# Substitutions in a minibinder against a Streptomyces primase/polymerase domain protein

A histidine on a β-strand, with a second histidine beside it and a leucine nearby, marks the centre of this site. The target is a DNA primase/polymerase bifunctional N-terminal domain-containing protein from Streptomyces, and the binder is a 65-residue miniprotein. All structures and outcomes here are computed predictions, not laboratory measurements.

Target sequence: MTPDSYVLPRPERERRAAAYEWLLTAAPDRQTAISEWRSPGVALLTAGVEWDAVRVPYDVLHPGFDRATTLQELVQRLGELKVGGSAFCDPYRPFMYLLVPPRTDKDWPRDLASARVECLGGTQPYVHHVGVPRLESVAPPGPFWLTPPDVIPQRHADPEHLYTLLHALLHAAPQQQADTPQVIA

Starting binder: SLTFDEKKEKNLEIARKIAKENGAVKEGPQHAFGPDEFAFIFWFEEFKSVIVQILNGKLKSVRIY

Computed backbone of the complex, before any changes:
Amino acid sequence: MTPDSYVLPRPERERRAAAYEWLLTAAPDRQTAISEWRSPGVALLTAGVEWDAVRVPYDVLHPGFDRATTLQELVQRLGELKVGGSAFCDPYRPFMYLLVPPRTDKDWPRDLASARVECLGGTQPYVHHVGVPRLESVAPPGPFWLTPPDVIPQRHADPEHLYTLLHALLHAAPQQQADTPQVIA
Amino acid sequence: SLTFDEKKEKNLEIARKIAKENGAVKEGPQHAFGPDEFAFIFWFEEFKSVIVQILNGKLKSVRIY
């Protein structure tokens, strides 16, 4: 918890303010997004403006991951996979969202969609809106950041690297495709 | 009591009805903001969205973008 009396050091406040302005550029309505971050703590932002989001089921990251997977396990796995860029999680559905450059959805291959790995962007035919947690949300409950954009030097993951990695993870998974073709997807 | 998936499906059915009344033609992504708060996104044109937010099984808002 960050108590009301706690004030971040000035360089951290400046980075956080800059990251919030970056996120707010994608808000359909700025005041609505600010209000949504106040309550319930998640704002619906428009993909395709400053970033696209690659949405990855937890069990694609690791076959044993589910709603019970801890913050520490997610952080450790992200580090093992060497995925750069900002990432946040929806622990209910559950998914990890990895931020990539805008217009990545234009050229993102669709072969991973059967595994429910999708690049959410703003290129036709549909513009996606993504529920993005407030920067202070770095742990459950609720959606939370693993690598918030105010604390990392590169906000976007490399989409080619990310695709190659996800493709490799899905093709290393044994026999799940034979018994339950869309459970993992 | 209902599981998360059962709650999600009940709330999604409510959202589908509202989205259809607002002219939606395609179901988009779903978001969970908590165990009892959801946002469901629908599309009614290639570039416009109907966003239905539900809290505790009750309609919280409908937004069109």

The starting binder lays its sheet across target Pro40, Val42, Leu44 and His129, while its first helix meets target Arg67, Tyr92 and Arg93. Each step modifies the incumbent, the best design so far, and is compared with it.

## 1. Pro29Gln

Pro29Gln, in the binder's first strand, makes predicted binding much stronger. Proline only grazes the target, whereas glutamine lies against target His128 and His129 and hydrogen-bonds to the His129 backbone. A longer, polar residue probably makes better use of this accessible strand. The variant becomes the incumbent.

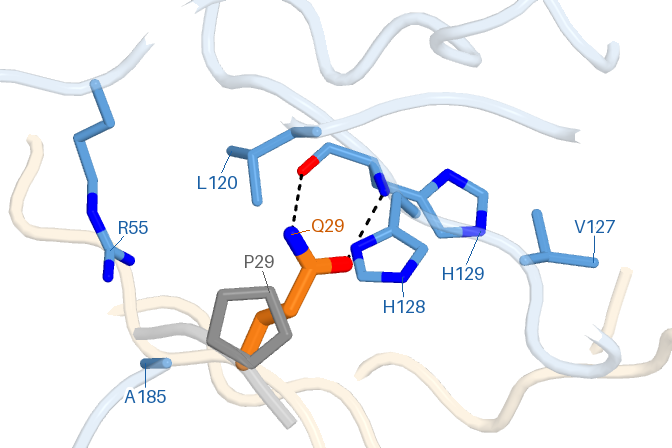
Pro29Gln, with the old side chain in gray, the new one in orange and target residues, including Arg55, His128 and His129, in blue. Throughout, dashed lines are the polar contacts of just the one model drawn; the description keeps to bonds found in a majority of the models.

## 2. Phe33Ile/Gln53Ile

With Phe33Ile/Gln53Ile, in the first and third strands, predicted binding is stronger. Binder Ile33 keeps target Pro40 and Val42 but loses Leu44, and position 53 trades a marginal contact with target Pro40 for equally faint ones with Glu36 and Leu44. Binder Gln29 and His31 gain hydrogen bonds to target His128 and the Gly131 backbone, respectively. These may help, but neither substitution can be credited alone. Both carry forward.

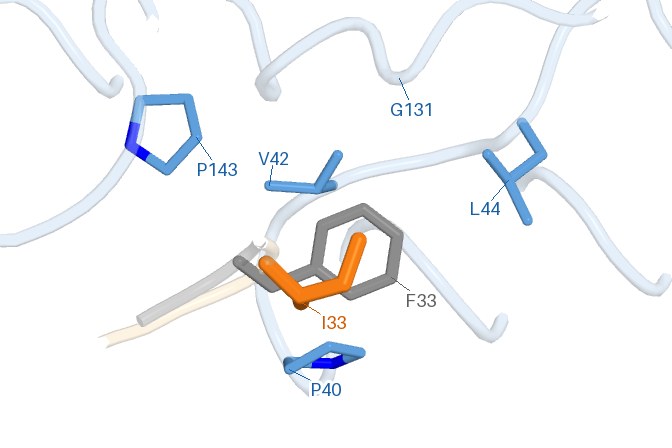
Phe33Ile beside target Pro40, Val42 and Leu44.

## 3. Ile51Trp/Tyr65Lys

Ile51Trp/Tyr65Lys, in the third and fourth strands, leaves predicted binding far weaker. In the incumbent, which stays, Ile51 rests on target Leu44 and His129, and Tyr65 on target Pro28. The variant cannot be placed reliably, so crowding by tryptophan and loss of the tyrosine ring are only possible explanations.

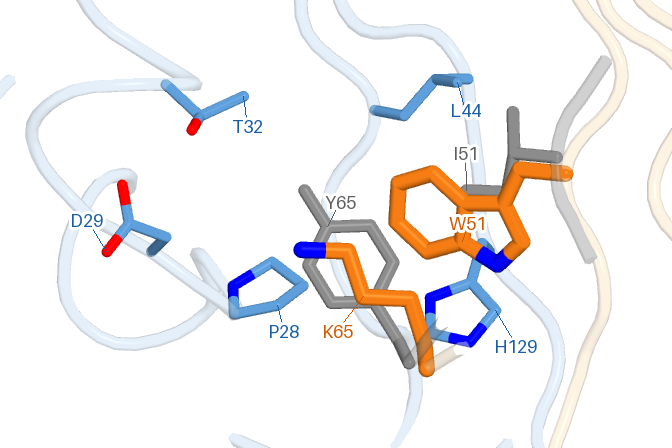
Ile51Trp and Tyr65Lys with target Pro28, Leu44 and His129.

## 4. Phe4Met/Glu46Tyr

Phe4Met/Glu46Tyr weakens predicted binding sharply and is dropped. Binder position 4, in the first helix, still touches target Tyr92, and loop position 46 still touches target Pro125. The contacts do not explain the decline.

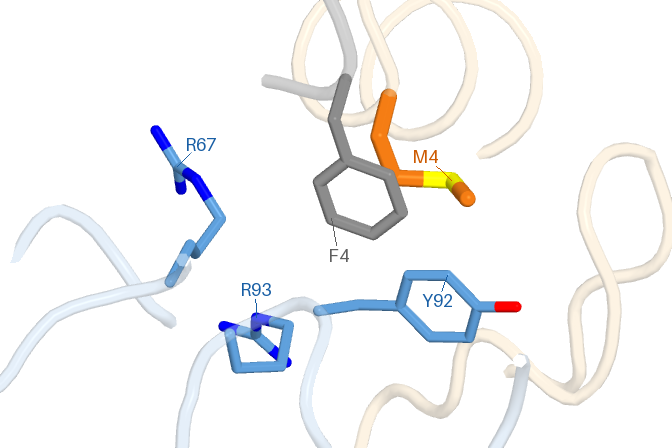
Phe4Met near target Arg67, Tyr92 and Arg93.

## 5. Gln29Ser/Glu37Thr

After Gln29Ser/Glu37Thr, predicted binding is much weaker. Serine appears too short to keep glutamine's hydrogen bonds to target His128 and His129. In the binder's second strand, Thr37 gives up glutamate's contact with target Pro40, and binder His31 also loses target Gly131. Either substitution could be responsible, and neither is kept.

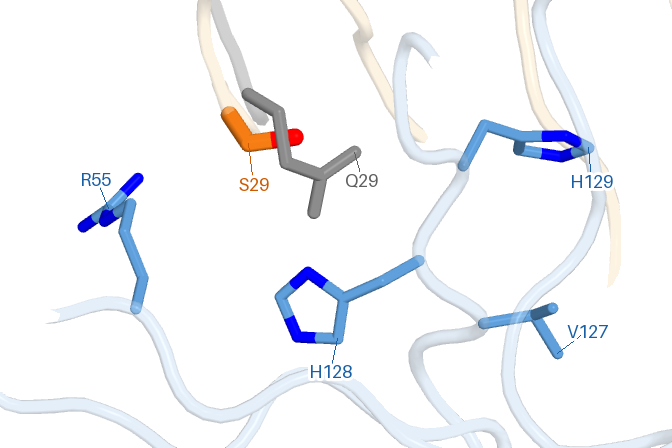
Gln29Ser facing target Arg55, His128 and His129.

## 6. Ile33Val

Ile33Val gives weaker predicted binding. Valine still meets target Pro40 and Val42, but binder His31 loses its hydrogen bond to the target Gly131 backbone. The smaller side chain plausibly fills this hydrophobic patch less well and lets the strand shift. The incumbent keeps isoleucine.

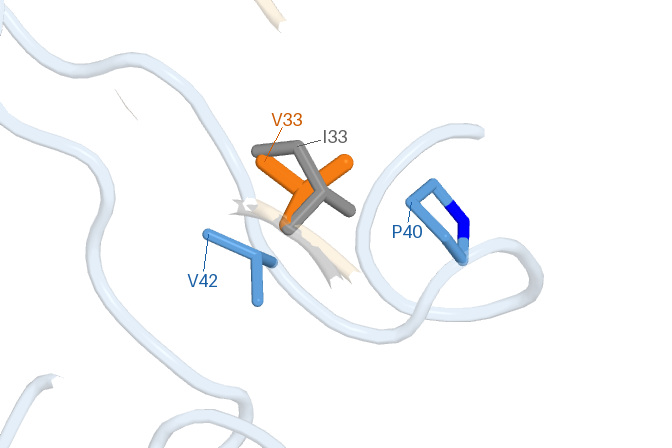
Ile33Val against target Pro40 and Val42.

## 7. His31Val/Ile41Glu

For His31Val/Ile41Glu, in the first and second strands, predicted binding is far weaker. Binder His31 nestles against target Leu44, Val130 and Gly131 and hydrogen-bonds to the backbone of His129 and Gly131. Valine, with no polar side-chain atoms, merely brushes this area.

Binder Glu41 replaces isoleucine's packing against target His129 with hydrogen bonds to His128 and the His129 backbone. Binder Gln29 loses those same bonds and turns to target Arg55, suggesting that the new bonds only displace existing ones. The incumbent stands.

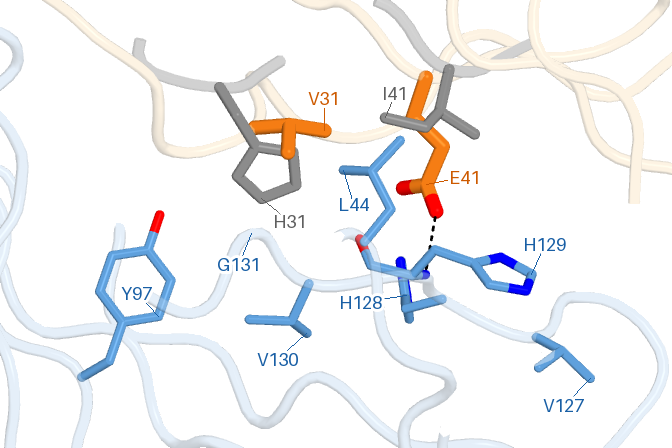
His31Val and Ile41Glu around target Leu44, His128, His129, Val130 and Gly131.

## 8. Trp43His/Phe47Asn

Trp43His/Phe47Asn, in the second and third strands, weakens predicted binding. Binder Trp43 spans target Tyr126, Val127 and His128 and hydrogen-bonds to the Val127 backbone, while the smaller histidine reaches only Tyr126. Binder Asn47 meets target Val127 more closely than phenylalanine does, but binder Gln29 and His31 lose hydrogen bonds to the target strand. The large indole may help hold that region in register. The pair is set aside.

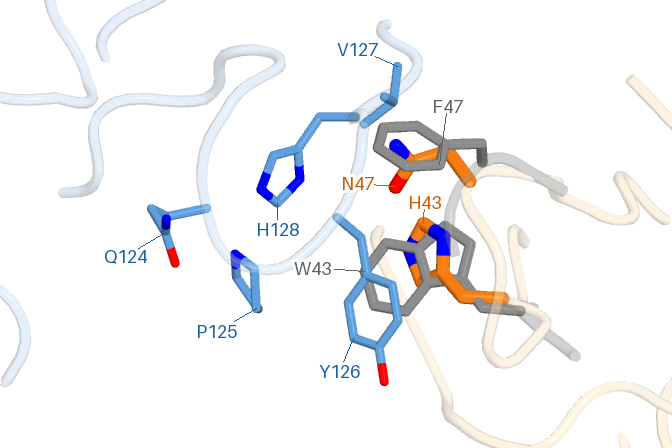
Trp43His and Phe47Asn along target Gln124 to His128.

## 9. Lys8Glu/Lys60Gln

Lys8Glu/Lys60Gln results in much weaker predicted binding. In the binder's first helix, Glu8 turns a like-charge pairing with target Arg93 into a salt bridge, while position 60, in the fourth strand, loses only a glancing contact with target Pro40. These contacts look favorable and leave the result unexplained. Both lysines remain.

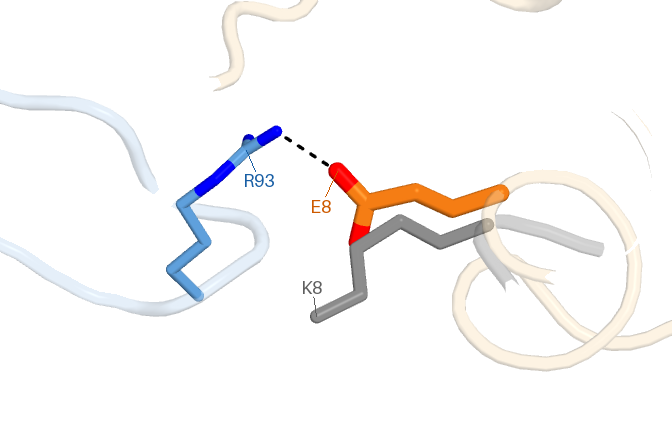
Lys8Glu opposite target Arg93.

## 10. Tyr65Leu

Tyr65Leu alone makes predicted binding far weaker. Both side chains at the binder's last position touch target Pro28, so no lost partner accounts for this. Aromatic rings often stack well on proline, which leucine may be unable to imitate. Tyrosine stays.

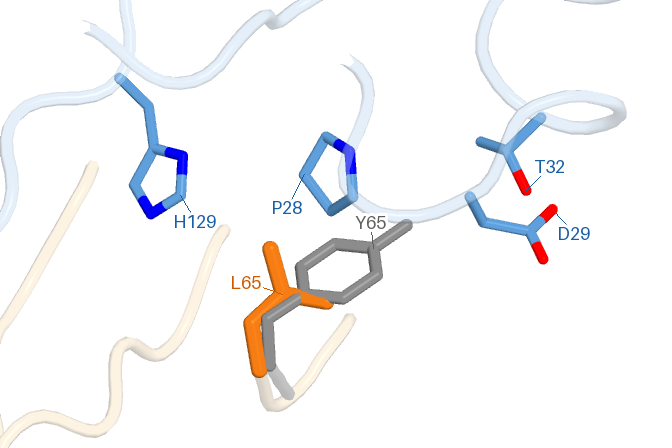
Tyr65Leu near target Pro28, Asp29 and Thr32.

## 11. His31Asn/Arg63Gln

With His31Asn/Arg63Gln, predicted binding weakens greatly, and no dependable bound arrangement emerges. The incumbent's Arg63, in the fourth strand, lies against target Thr32 and forms a salt bridge with Glu36. Glutamine removes that charge, and asparagine lacks the ring that binder His31 sets against target Leu44. Either loss could matter, and the variant is discarded.

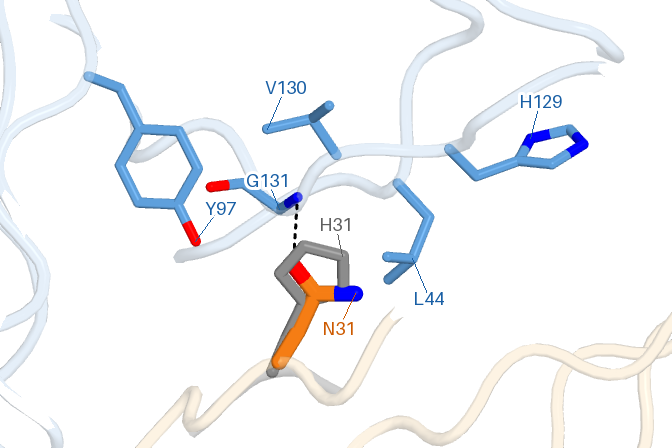
His31Asn among target Leu44, Tyr97, His129, Val130 and Gly131.

## 12. Glu45Ile/Ile51Asp

Glu45Ile/Ile51Asp yields much weaker predicted binding, with the binder's placement uncertain. In the incumbent, loop residue Glu45 hardly reaches target Tyr126, whereas Ile51 covers target Leu44 and His129. Burying aspartate's charge beside leucine is a likely cost, though this pair does not isolate it. Neither substitution carries forward.

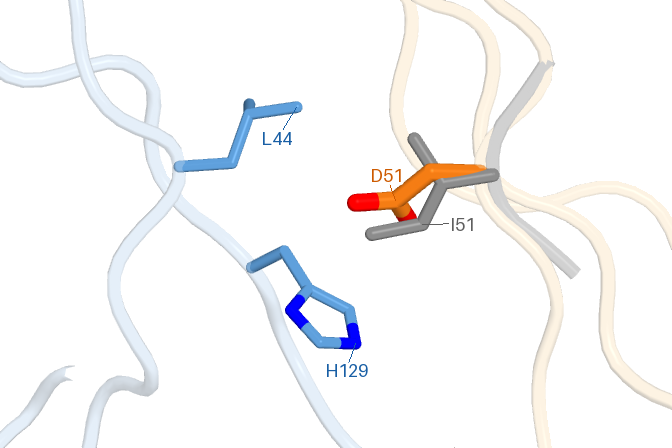
Ile51Asp, laid onto the earlier design's pose, with target Leu44 and His129.

## 13. Ile33Phe/Phe44Thr

Ile33Phe/Phe44Thr strengthens predicted binding and gives a new incumbent. Binder Phe33 again reaches target Leu44 as well as Pro40 and Val42. Position 44, in the binder's second strand, has no lasting target contact before or after. Binder Phe4, Phe47 and Ser49 gain contacts with target Arg93, Tyr126 and His129, respectively.

Fuller coverage of the hydrophobic patch may help. However, step 2 improves while removing this same ring, and both steps include a second substitution, so phenylalanine's advantage over isoleucine is unproven.

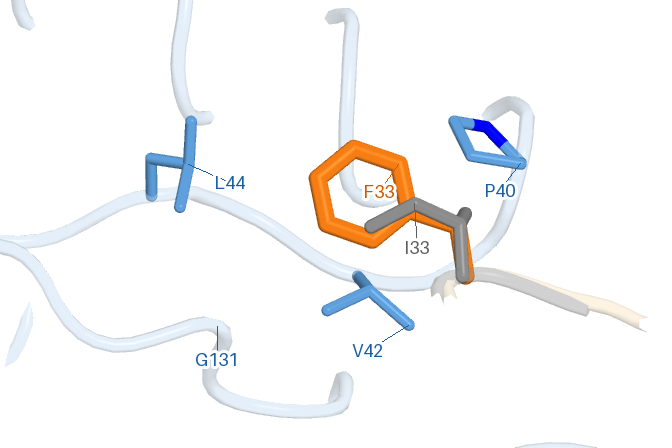
Ile33Phe over target Pro40, Val42 and Leu44.

## 14. Ile51Tyr

Under Ile51Tyr, predicted binding is weaker. Tyrosine keeps the contacts with target Leu44 and His129 and even adds a hydrogen bond to His129. The bulky ring may fit less comfortably than a compact aliphatic group, although the contacts show no penalty. Isoleucine is retained.

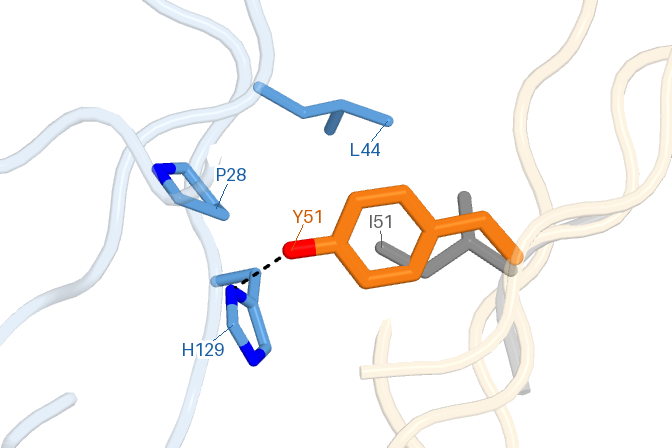
Ile51Tyr beside target Pro28, Leu44 and His129.

## 15. Phe4Asn/Lys60Glu

Phe4Asn/Lys60Glu weakens predicted binding by a wide margin. The small, polar Asn4 loses the binder's hold on target Tyr92 and Arg93 at that position, and Glu60 loses lysine's faint contacts with target Ser39 and Pro40. Binder Gln29 also drops its bond to the target His129 backbone. Lost aromatic packing is a plausible cause, but step 9 also replaces Lys60 and fares poorly. The incumbent is unchanged.

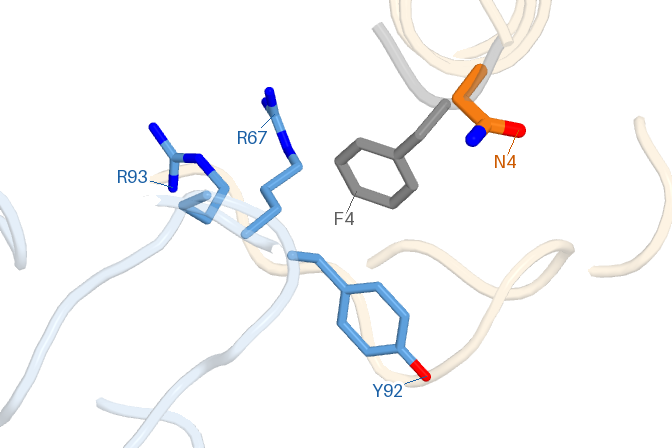
Phe4Asn with target Arg67, Tyr92 and Arg93.

## 16. Phe4Trp/Gln29Leu

Phe4Trp/Gln29Leu leaves predicted binding about the same. Tryptophan preserves the contacts with target Tyr92 and Arg93. Leucine forgoes the backbone hydrogen bond but sits against target Leu120 and His128, while binder Ser49 loses its packing against target His129. Hydrophobic contact may compensate at position 29, or the two substitutions may offset each other. The incumbent holds.

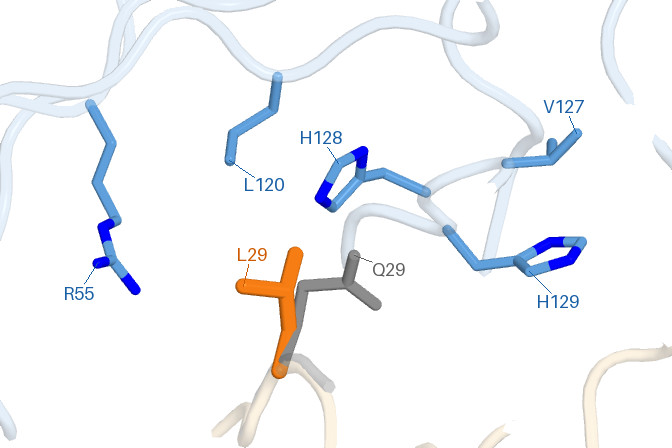
Gln29Leu near target Leu120, His128 and His129.

## What the predictions favor

The best design overall comes from step 13: SLTFDEKKEKNLEIARKIAKENGAVKEGQQHAFGPDEFAFIFWTEEFKSVIVIILNGKLKSVRIY

It differs from the start by Pro29Gln/Phe44Thr/Gln53Ile, with much stronger predicted binding and a confidently modelled interface.

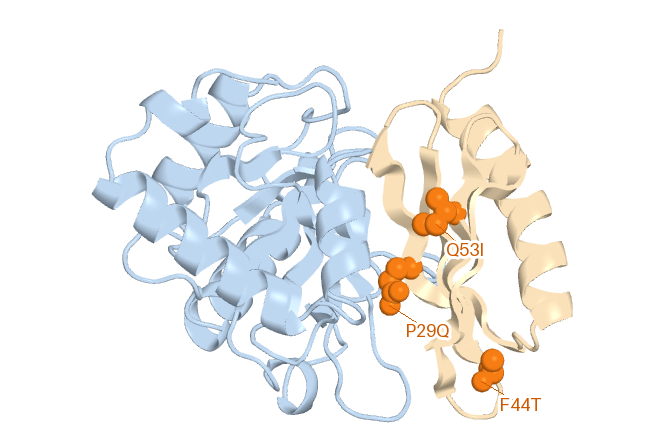
The final complex, with the target in pale blue, the binder in pale orange and side chains that differ from the start as orange spheres.

The predictions favor a binder that both packs against and hydrogen-bonds to the target from Val127 to Gly131, here through binder Gln29, His31 and Trp43. Position 29 seems to need enough length to reach target His128. Glutamine has the clearest support, and leucine may also serve.

Around this core, the favored binder has a sizeable hydrophobic residue at 33 for target Pro40 and Val42, and isoleucine at 51 for target Leu44 and His129. Aromatic rings at binder positions 4 and 65 meet target Tyr92 and Pro28, and binder Arg63 pairs with target Glu36, although the evidence for positions 4, 31, 43 and 63 comes only from paired substitutions.

Single substitutions argue against valine at 33, tyrosine at 51 and leucine at 65. Paired ones caution against acidic residues at 41 or 51 and against replacing Lys60. An added hydrogen bond or salt bridge does not by itself ensure stronger predicted binding.